# Mutations in a minibinder against toxin RelE

An exposed phenylalanine projects from a helix of toxin RelE, from the Terrabacteria group, in a nonpolar patch bordered by acidic side chains. A 70-residue minibinder is modelled against this site. All structures shown here, and every gain, loss or lack of change in binding, are computed rather than measured.

Target sequence: MKWGEVELEPEVDKWFDSLGQDDQETAVFYVDLLAERGVLLGEPYTRQLRGKLRELRFHLSREAVRITYWIASGRRIILLTVFTKQRMREAAEIERAMRAMERCIAESHTADEE

Starting binder sequence: DIEELKARVREAIMEAAAEGRAPEAVYEFIAEIGFNEDNMREYYPLVLFAARLLRRLRWLSDRRSDRRYR

Folding the sequences together gives this model.
Amino acid sequence: MKWGEVELEPEVDKWFDSLGQDDQETAVFYVDLLAERGVLLGEPYTRQLRGKLRELRFHLSREAVRITYWIASGRRIILLTVFTKQRMREAAEIERAMRAMERCIAESHTADEE
Amino acid sequence: DIEELKARVREAIMEAAAEGRAPEAVYEFIAEIGFNEDNMREYYPLVLFAARLLRRLRWLSDRRSDRRYR
Repeated sequence: MKWGEVELEPEVDKWFDSLGQDDQETAVFYVDLLAERGVLLGEPYTRQLRGKLRELRFHLSREAVRITYWIASGRRIILLTVFTKQRMREAAEIERAMRAMERCIAESHTADEE
Repeated sequence: DIEELKARVREAIMEAAAEGRAPEAVYEFIAEIGFNEDNMREYYPLVLFAARLLRRLRWLSDRRSDRRYR
């Protein structure tokens, strides 16, 4: 039984489409793991970054990947940004993800799809 | 030995599929082998194998069909 549903921001969706088939299938596995377990999925797969902002962590064929996300009301898991783990830029990526989350929250107040 | 692990996870998936529990069997097996950040890279081929099998059994989501962009 699935805990919640995953929604992709455009950055993450485009990133998925950019992957080779093997890496795409692997990424779907981890995203589905997150959907299945929800808030129960902990280390090593996820960790809290700041406030409601969290990251999903996994490895593809050649790189360590981080997908930032937050859990909105209604068990909606919103995937915000994606980056590869590198030695010097984690703080900047966290700030970028925070801004993406803030925009996501603000847009829910104006949610007419038309 | 990755090939032996693949054989074991296949057996777990196929046995659980008959009971409607294939995804749980894989998650339990991965927990059993002690995944951590240090060994995720080593186990990439195993995860890919499991993901492909689960997809062929129609247990994994099609994330593209569930995309809701604002």

The phenylalanine is target Phe29, and binder helices 2 and 3 meet around it. The binder's arginine-rich C-terminal loop runs past target Glu7 and Asp13. Each mutant is made from and compared with the current lead, initially the starting binder.

## Y44F

Y44F, in helix 3, is predicted to weaken binding sharply. Binder Tyr44 lies against target Thr26, Leu60 and Ser61 and hydrogen-bonds to Asp23. Phenylalanine keeps the ring but lacks the hydroxyl, which suggests that this bond matters, although the mutant gives no reliable pose to inspect.

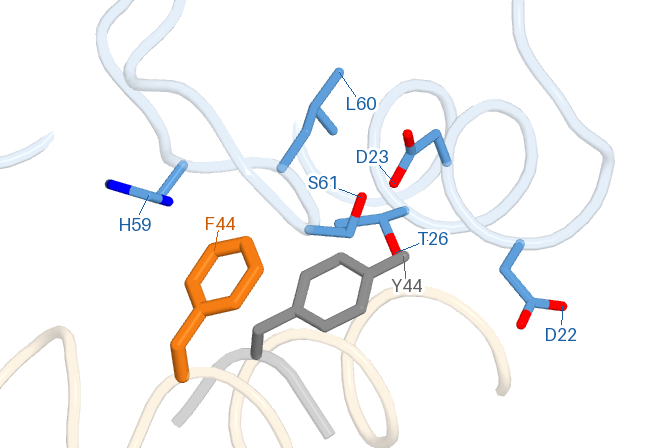
Y44F laid onto the earlier pose, with the old side chain gray, the new one orange and target residues, including Asp23, Thr26 and Leu60, blue. Throughout, dashed lines are the polar contacts of just the one model drawn; a bond that most other predictions lack is treated as absent in the text.

## Y27Q and Y69W

The mutant combining Y27Q and Y69W scores far below the current lead. Binder Tyr27, in helix 2, covers target Phe29, Leu33 and Glu36, while Tyr69 in the binder's tail has no stable partner. Losing the ring at position 27 is a plausible cause, but the mutations are not separated and the new pose is uncertain.

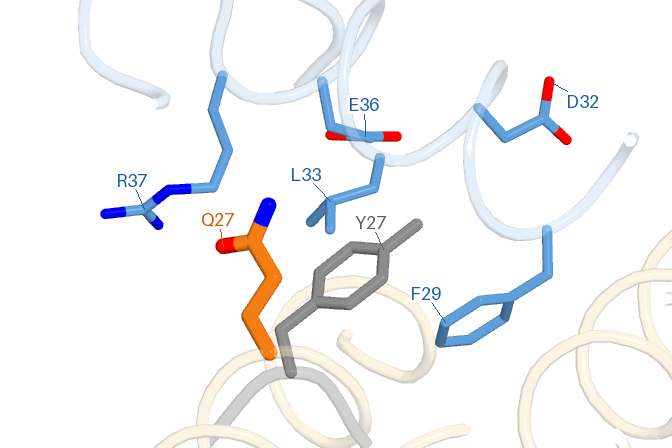
Y27Q laid onto the earlier pose, near target Phe29, Leu33 and Glu36.

## N36W

With N36W, computed binding goes down steeply. Binder Asn36, in the loop between helices 2 and 3, only grazes target Pro44, and the mutant cannot be placed with confidence. So slight a contact does not explain the loss; the loop may not accommodate a bulky indole.

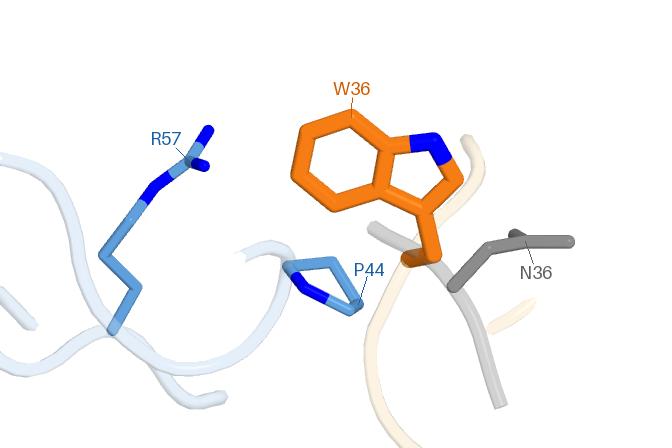
N36W beside target Pro44 and Arg57.

## V47E

V47E scores far below the current lead. Binder Val47, in helix 3, rests against target Phe29 and Tyr30. No dependable pose emerges for glutamate, probably because burying a charge among aromatic rings on an already acidic target is costly.

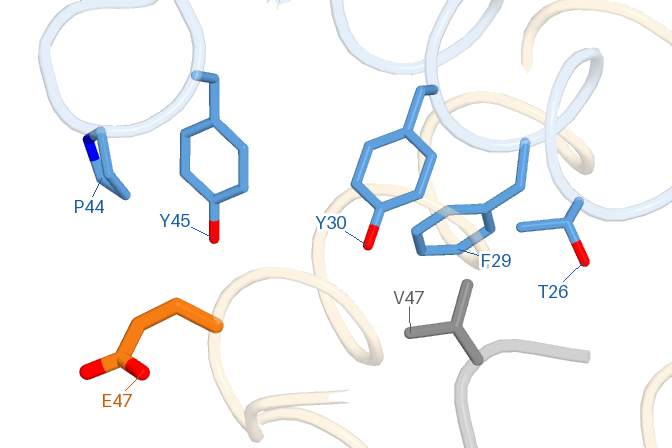
V47E laid onto the earlier pose, near target Phe29 and Tyr30.

## R41P

R41P is predicted to weaken binding greatly. Binder Arg41 leans on target His59 from helix 3, and the mutant has no trustworthy pose. Proline removes both the long side chain and the backbone amide hydrogen, so it may distort the helix as well as lose the contact.

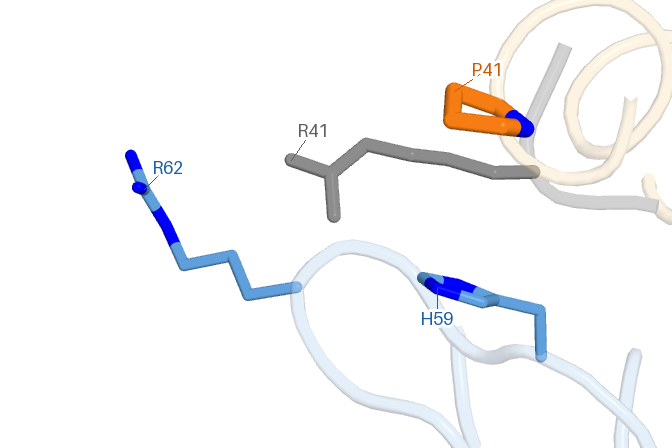
R41P laid onto the earlier pose, near target His59 and Arg62.

## R41T

Computed binding goes down with R41T. Threonine loses the contact with target His59, perhaps because it is short and branched. The pose shifts: binder Gly34 gains a backbone hydrogen bond to that histidine, but binder Glu37 loses its salt bridge to target Arg57, and binder Met40 leaves target Pro44 and Tyr45.

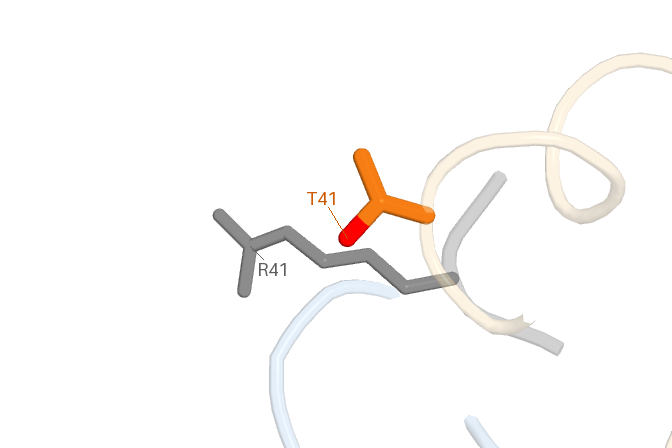
R41T, with the old binder laid onto the new pose.

## R41E and R67K

Together, R41E and R67K score about level with the current lead and are not kept. Binder Glu41 still touches target His59, suggesting that reach matters more than charge here. In the tail, Lys67 lacks the arginine's salt bridge to target Asp13, and binder Arg68 loses its bridge to target Glu7, with no evident net cost.

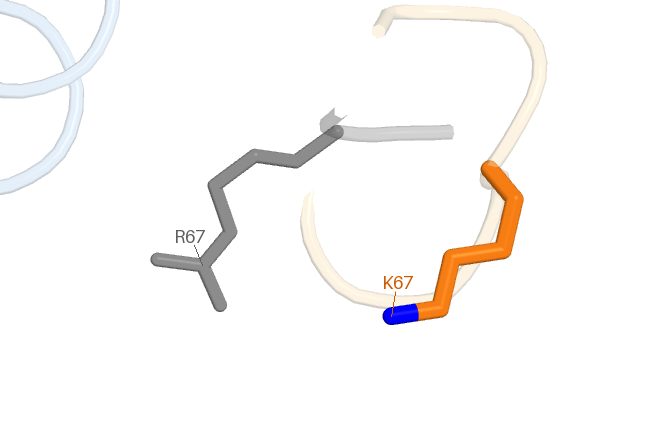
R67K, with the old binder laid onto the new pose.

## R41H

R41H leaves computed binding essentially unchanged, so the starting binder remains the current lead. Like arginine, histidine lies against target His59. The tolerated residues at binder position 41 thus share this contact despite their different charges.

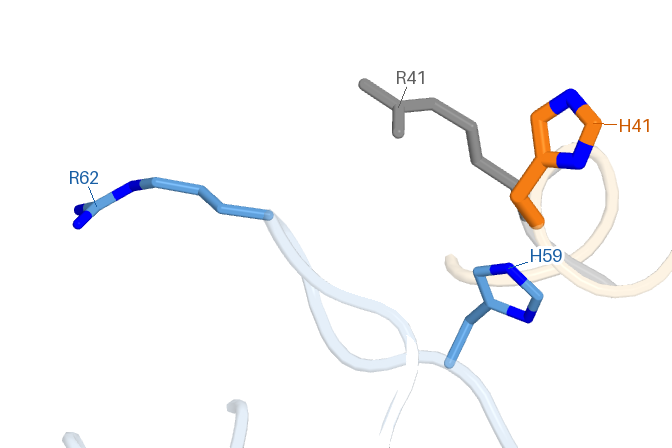
R41H beside target His59 and Arg62.

## W59F

W59F is predicted to strengthen binding greatly, and this mutant becomes the current lead. Binder Trp59, in the loop after helix 3, has no lasting target contact, and phenylalanine only brushes target Asp32. Binder Leu60 now reaches target Phe29, while binder Arg52 loses its salt bridge to target Glu25. The smaller ring may let the loop settle closer, but the contacts hardly account for so large a gain.

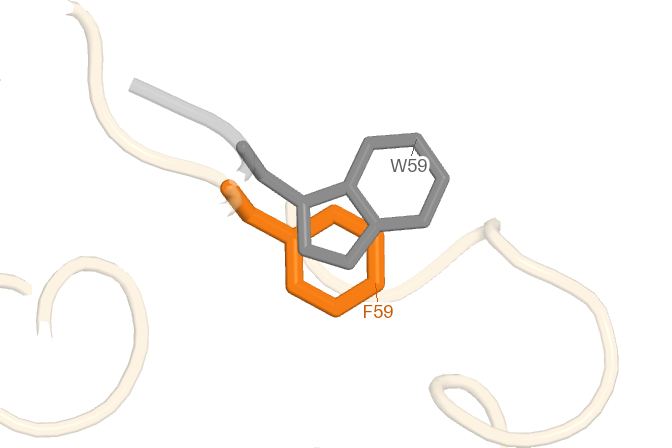
Close-up of W59F on the binder.

## I30F and E37Q

The mutant with I30F and E37Q scores above the current lead, and both mutations are carried forward. In helix 2, binder Phe30 keeps the isoleucine's contact with target Phe29 and offers it an aromatic face. In the following loop, Gln37 trades salt bridges with target Arg57 and Arg66 for a hydrogen bond to the backbone of target Pro44, while still touching Arg57. This mutant alone cannot apportion the gain.

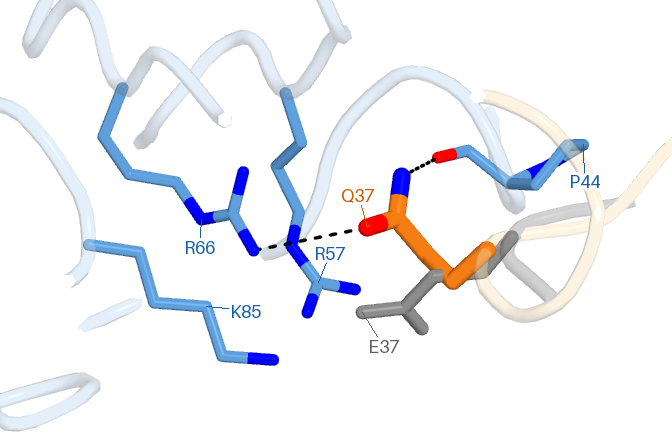
E37Q among target Pro44, Arg57, Arg66 and Lys85.

## Q37Y and Y44L

Computed binding goes far down when Q37Y is paired with Y44L. Binder Tyr37 hydrogen-bonds to target Arg66 instead of the Pro44 backbone. Binder Leu44 stays against target Leu60 and Ser61 but loses Thr26 and the bond to Asp23. That loss echoes Y44F, though either mutation could contribute.

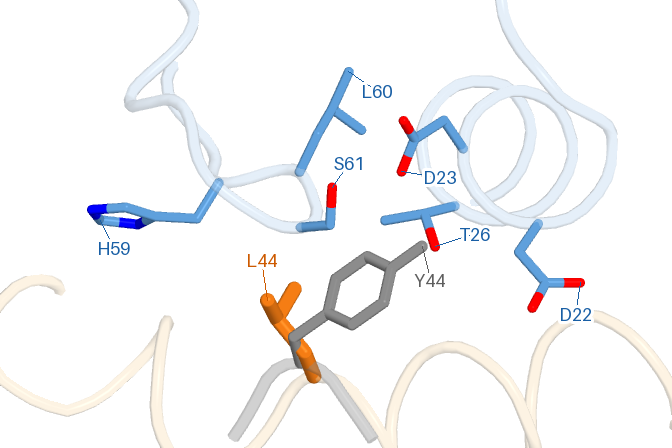
Y44L near target Asp23, Thr26, His59, Leu60 and Ser61.

## S61R

S61R has little predicted effect on binding and is not retained. Ser61, in the binder's tail, hydrogen-bonds to target Asp32 through both backbone and side chain. Arginine substitutes a salt bridge but also approaches the like-charged target Lys2, so gains and losses may cancel.

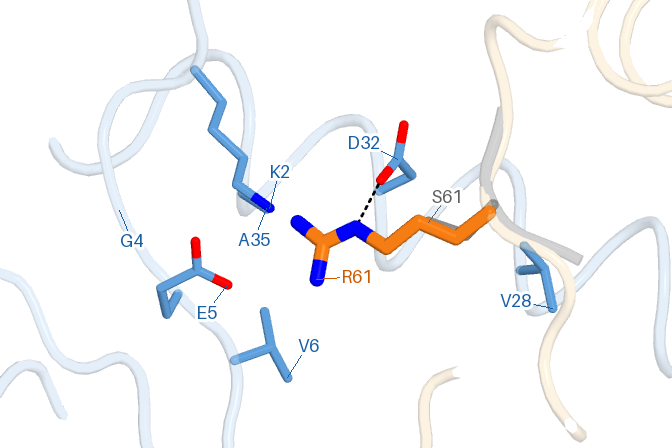
S61R near target Lys2, Glu5 and Asp32.

## V26A

V26A scores below the current lead. Binder Val26 touches target Phe29 from helix 2, whereas alanine makes no consistent contact. With no other contacts changing, the likely cause is poorer coverage of the target's ring.

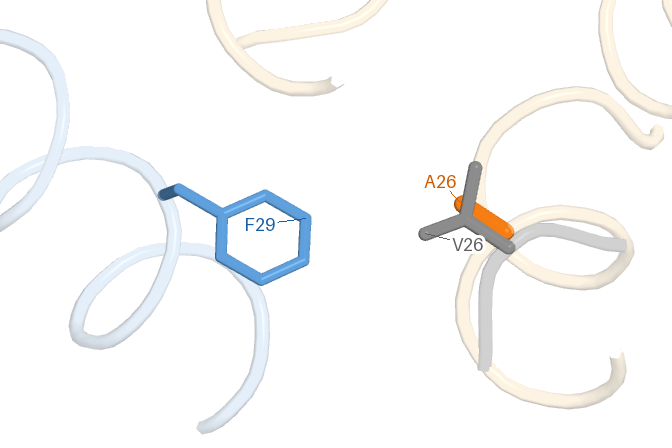
V26A beside target Phe29.

## R68K

Computed binding holds steady with R68K, which is not carried forward. Both residues make a backbone-to-backbone hydrogen bond with target Leu8, and lysine also touches target Glu7. A main-chain bond needs no particular side chain, which may explain the tolerance at this tail position.

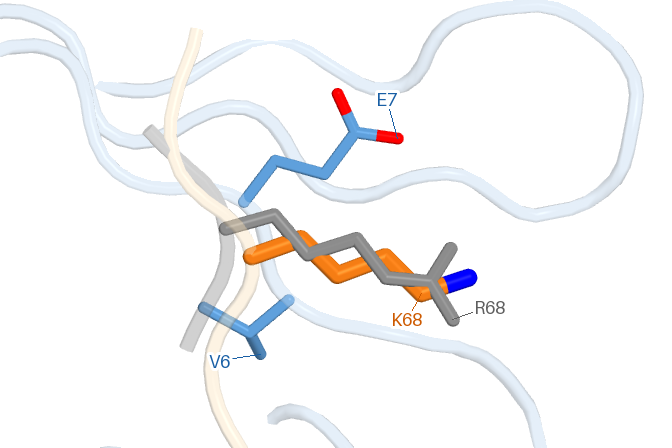
R68K beside target Val6 and Glu7.

## P23L

With P23L, computed binding goes up, and the mutation joins the current lead. Binder Pro23, in helix 2, has no persistent target contact, while leucine reaches target Phe29, Asp32, Leu33 and Glu36. The longer nonpolar side chain probably buries more of the patch on the target helix.

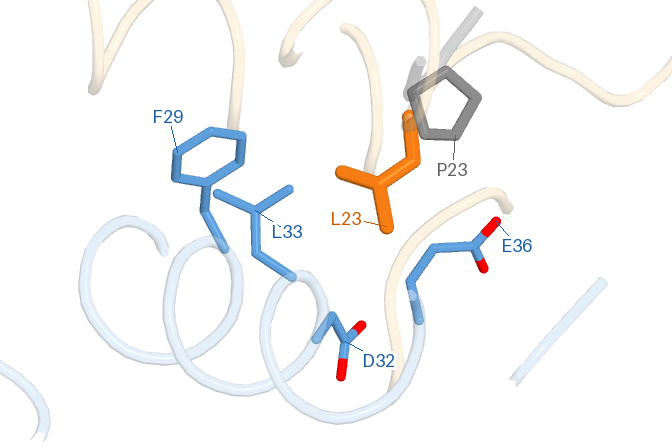
P23L with target Phe29, Asp32, Leu33 and Glu36.

## V26L and Y69N

V26L with Y69N is predicted to weaken binding markedly. Binder Leu26 still meets target Phe29, but Asn69 in the tail loses the contact that tyrosine makes with target Leu8 in the current lead. Binder Phe35 also parts from target Tyr30. Crowding at position 26, a looser tail or both could be responsible.

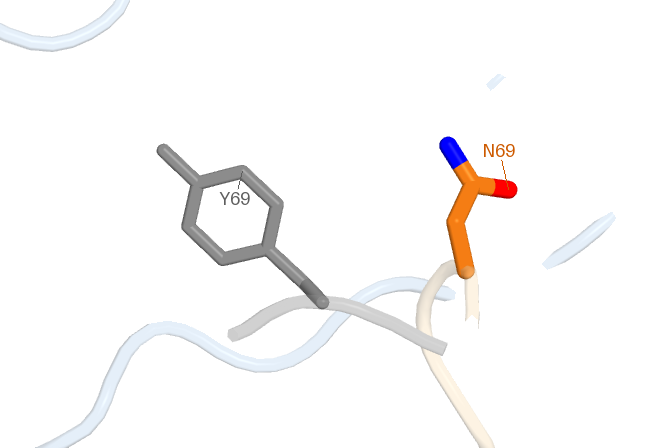
Y69N, with the old binder laid onto the new pose.

## A51N

A51N scores far below the current lead. Binder Ala51, in helix 3, sits against target Phe29. Asparagine keeps that contact and adds a hydrogen bond to the backbone of target Glu25. However, binder Leu60 leaves target Val28 and Phe29, and binder Ser61 loses its backbone bond to target Asp32. The larger, polar side chain appears to displace the neighbouring loop.

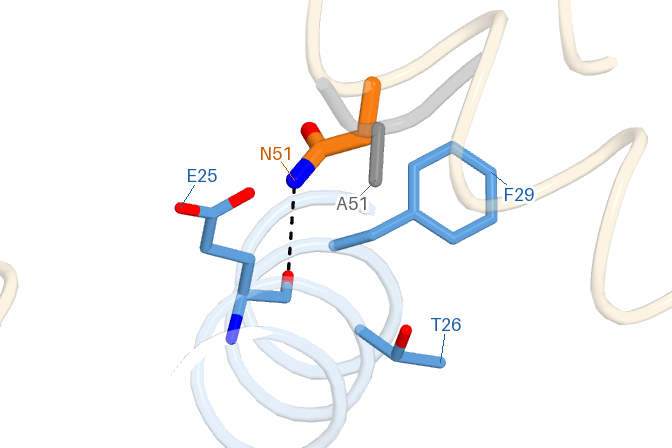
A51N near target Glu25, Thr26 and Phe29.

## Y44H and V47E

Combining Y44H and V47E sends computed binding sharply down. Binder His44 retains target Leu60 and Ser61 but not Asp23 or Thr26. Binder Glu47 hydrogen-bonds to target Tyr30 but gives up the valine's contact with Phe29. The result fits the earlier single mutants at both positions, without showing which mutation costs more.

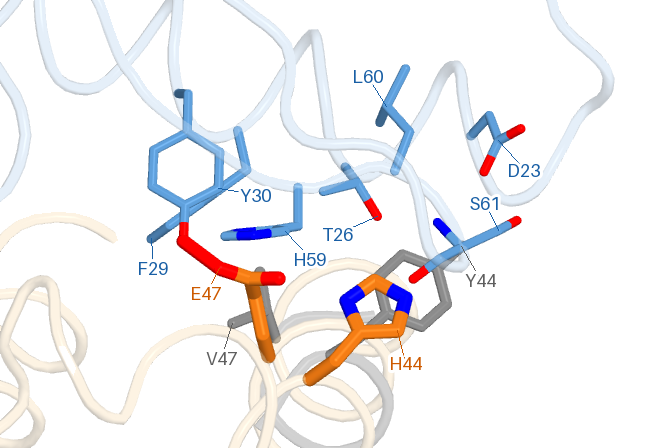
Y44H and V47E near target Asp23, Phe29, Tyr30, Leu60 and Ser61.

## Q37E

Q37E scores about the same as the current lead, which keeps glutamine. The restored glutamate exchanges the hydrogen bond to the target Pro44 backbone for a salt bridge with target Arg57. Their apparent equivalence suggests that I30F supplies most of the earlier joint gain, although the binder now also carries P23L.

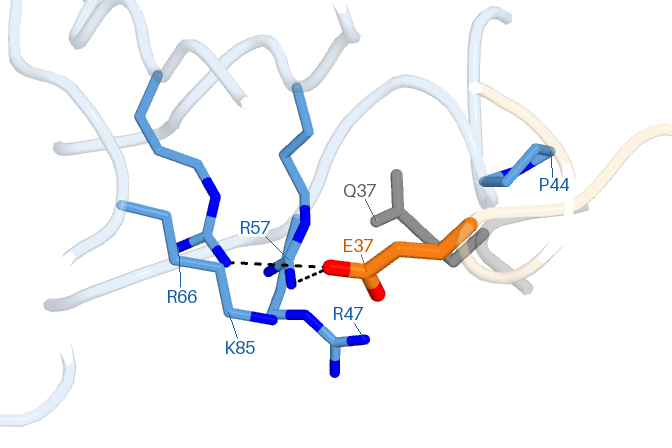
Q37E near target Pro44, Arg57 and Arg66.

## P23L, I30F, E37Q and W59F combined

The best design overall carries P23L, I30F, E37Q and W59F. It scores far above the starting binder, and its interface is predicted with confidence.

Final binder sequence: DIEELKARVREAIMEAAAEGRALEAVYEFFAEIGFNQDNMREYYPLVLFAARLLRRLRFLSDRRSDRRYR

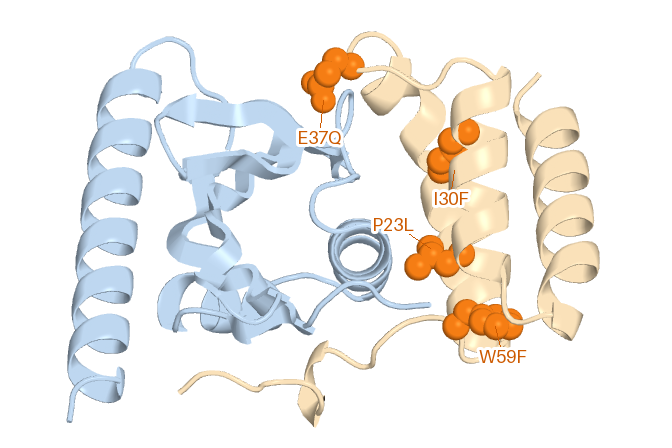
The final complex, with the target pale blue, the binder pale orange and the side chains changed by P23L, I30F, E37Q and W59F as orange spheres.

## What the predictions favor against RelE

The predictions favor a close nonpolar enclosure of target Phe29, formed by binder Leu23, Val26 and Phe30 in helix 2, Val47, Ala51 and Leu54 in helix 3, and Leu60 in the tail. Size preferences differ by position: leucine over proline at 23, valine over alanine at 26, probably an aromatic ring at 30, and alanine over asparagine at 51. At position 59, phenylalanine is strongly preferred to tryptophan despite little direct contact.

Around this core, they favor binder Tyr44, whose hydroxyl reaches target Asp23, and probably Tyr27. Binder position 41 suits a helix-compatible side chain that reaches target His59, and position 37 accepts glutamine or glutamate. The polar exchanges at tail positions 61, 67 and 68 appear to matter little.

The changes to avoid are a buried charge at binder position 47, polar bulk at 51, tryptophan at 36, proline or threonine at 41, and loss of the Tyr44 hydroxyl. In these models, a new hydrogen bond does not make up for disturbed packing around target Phe29.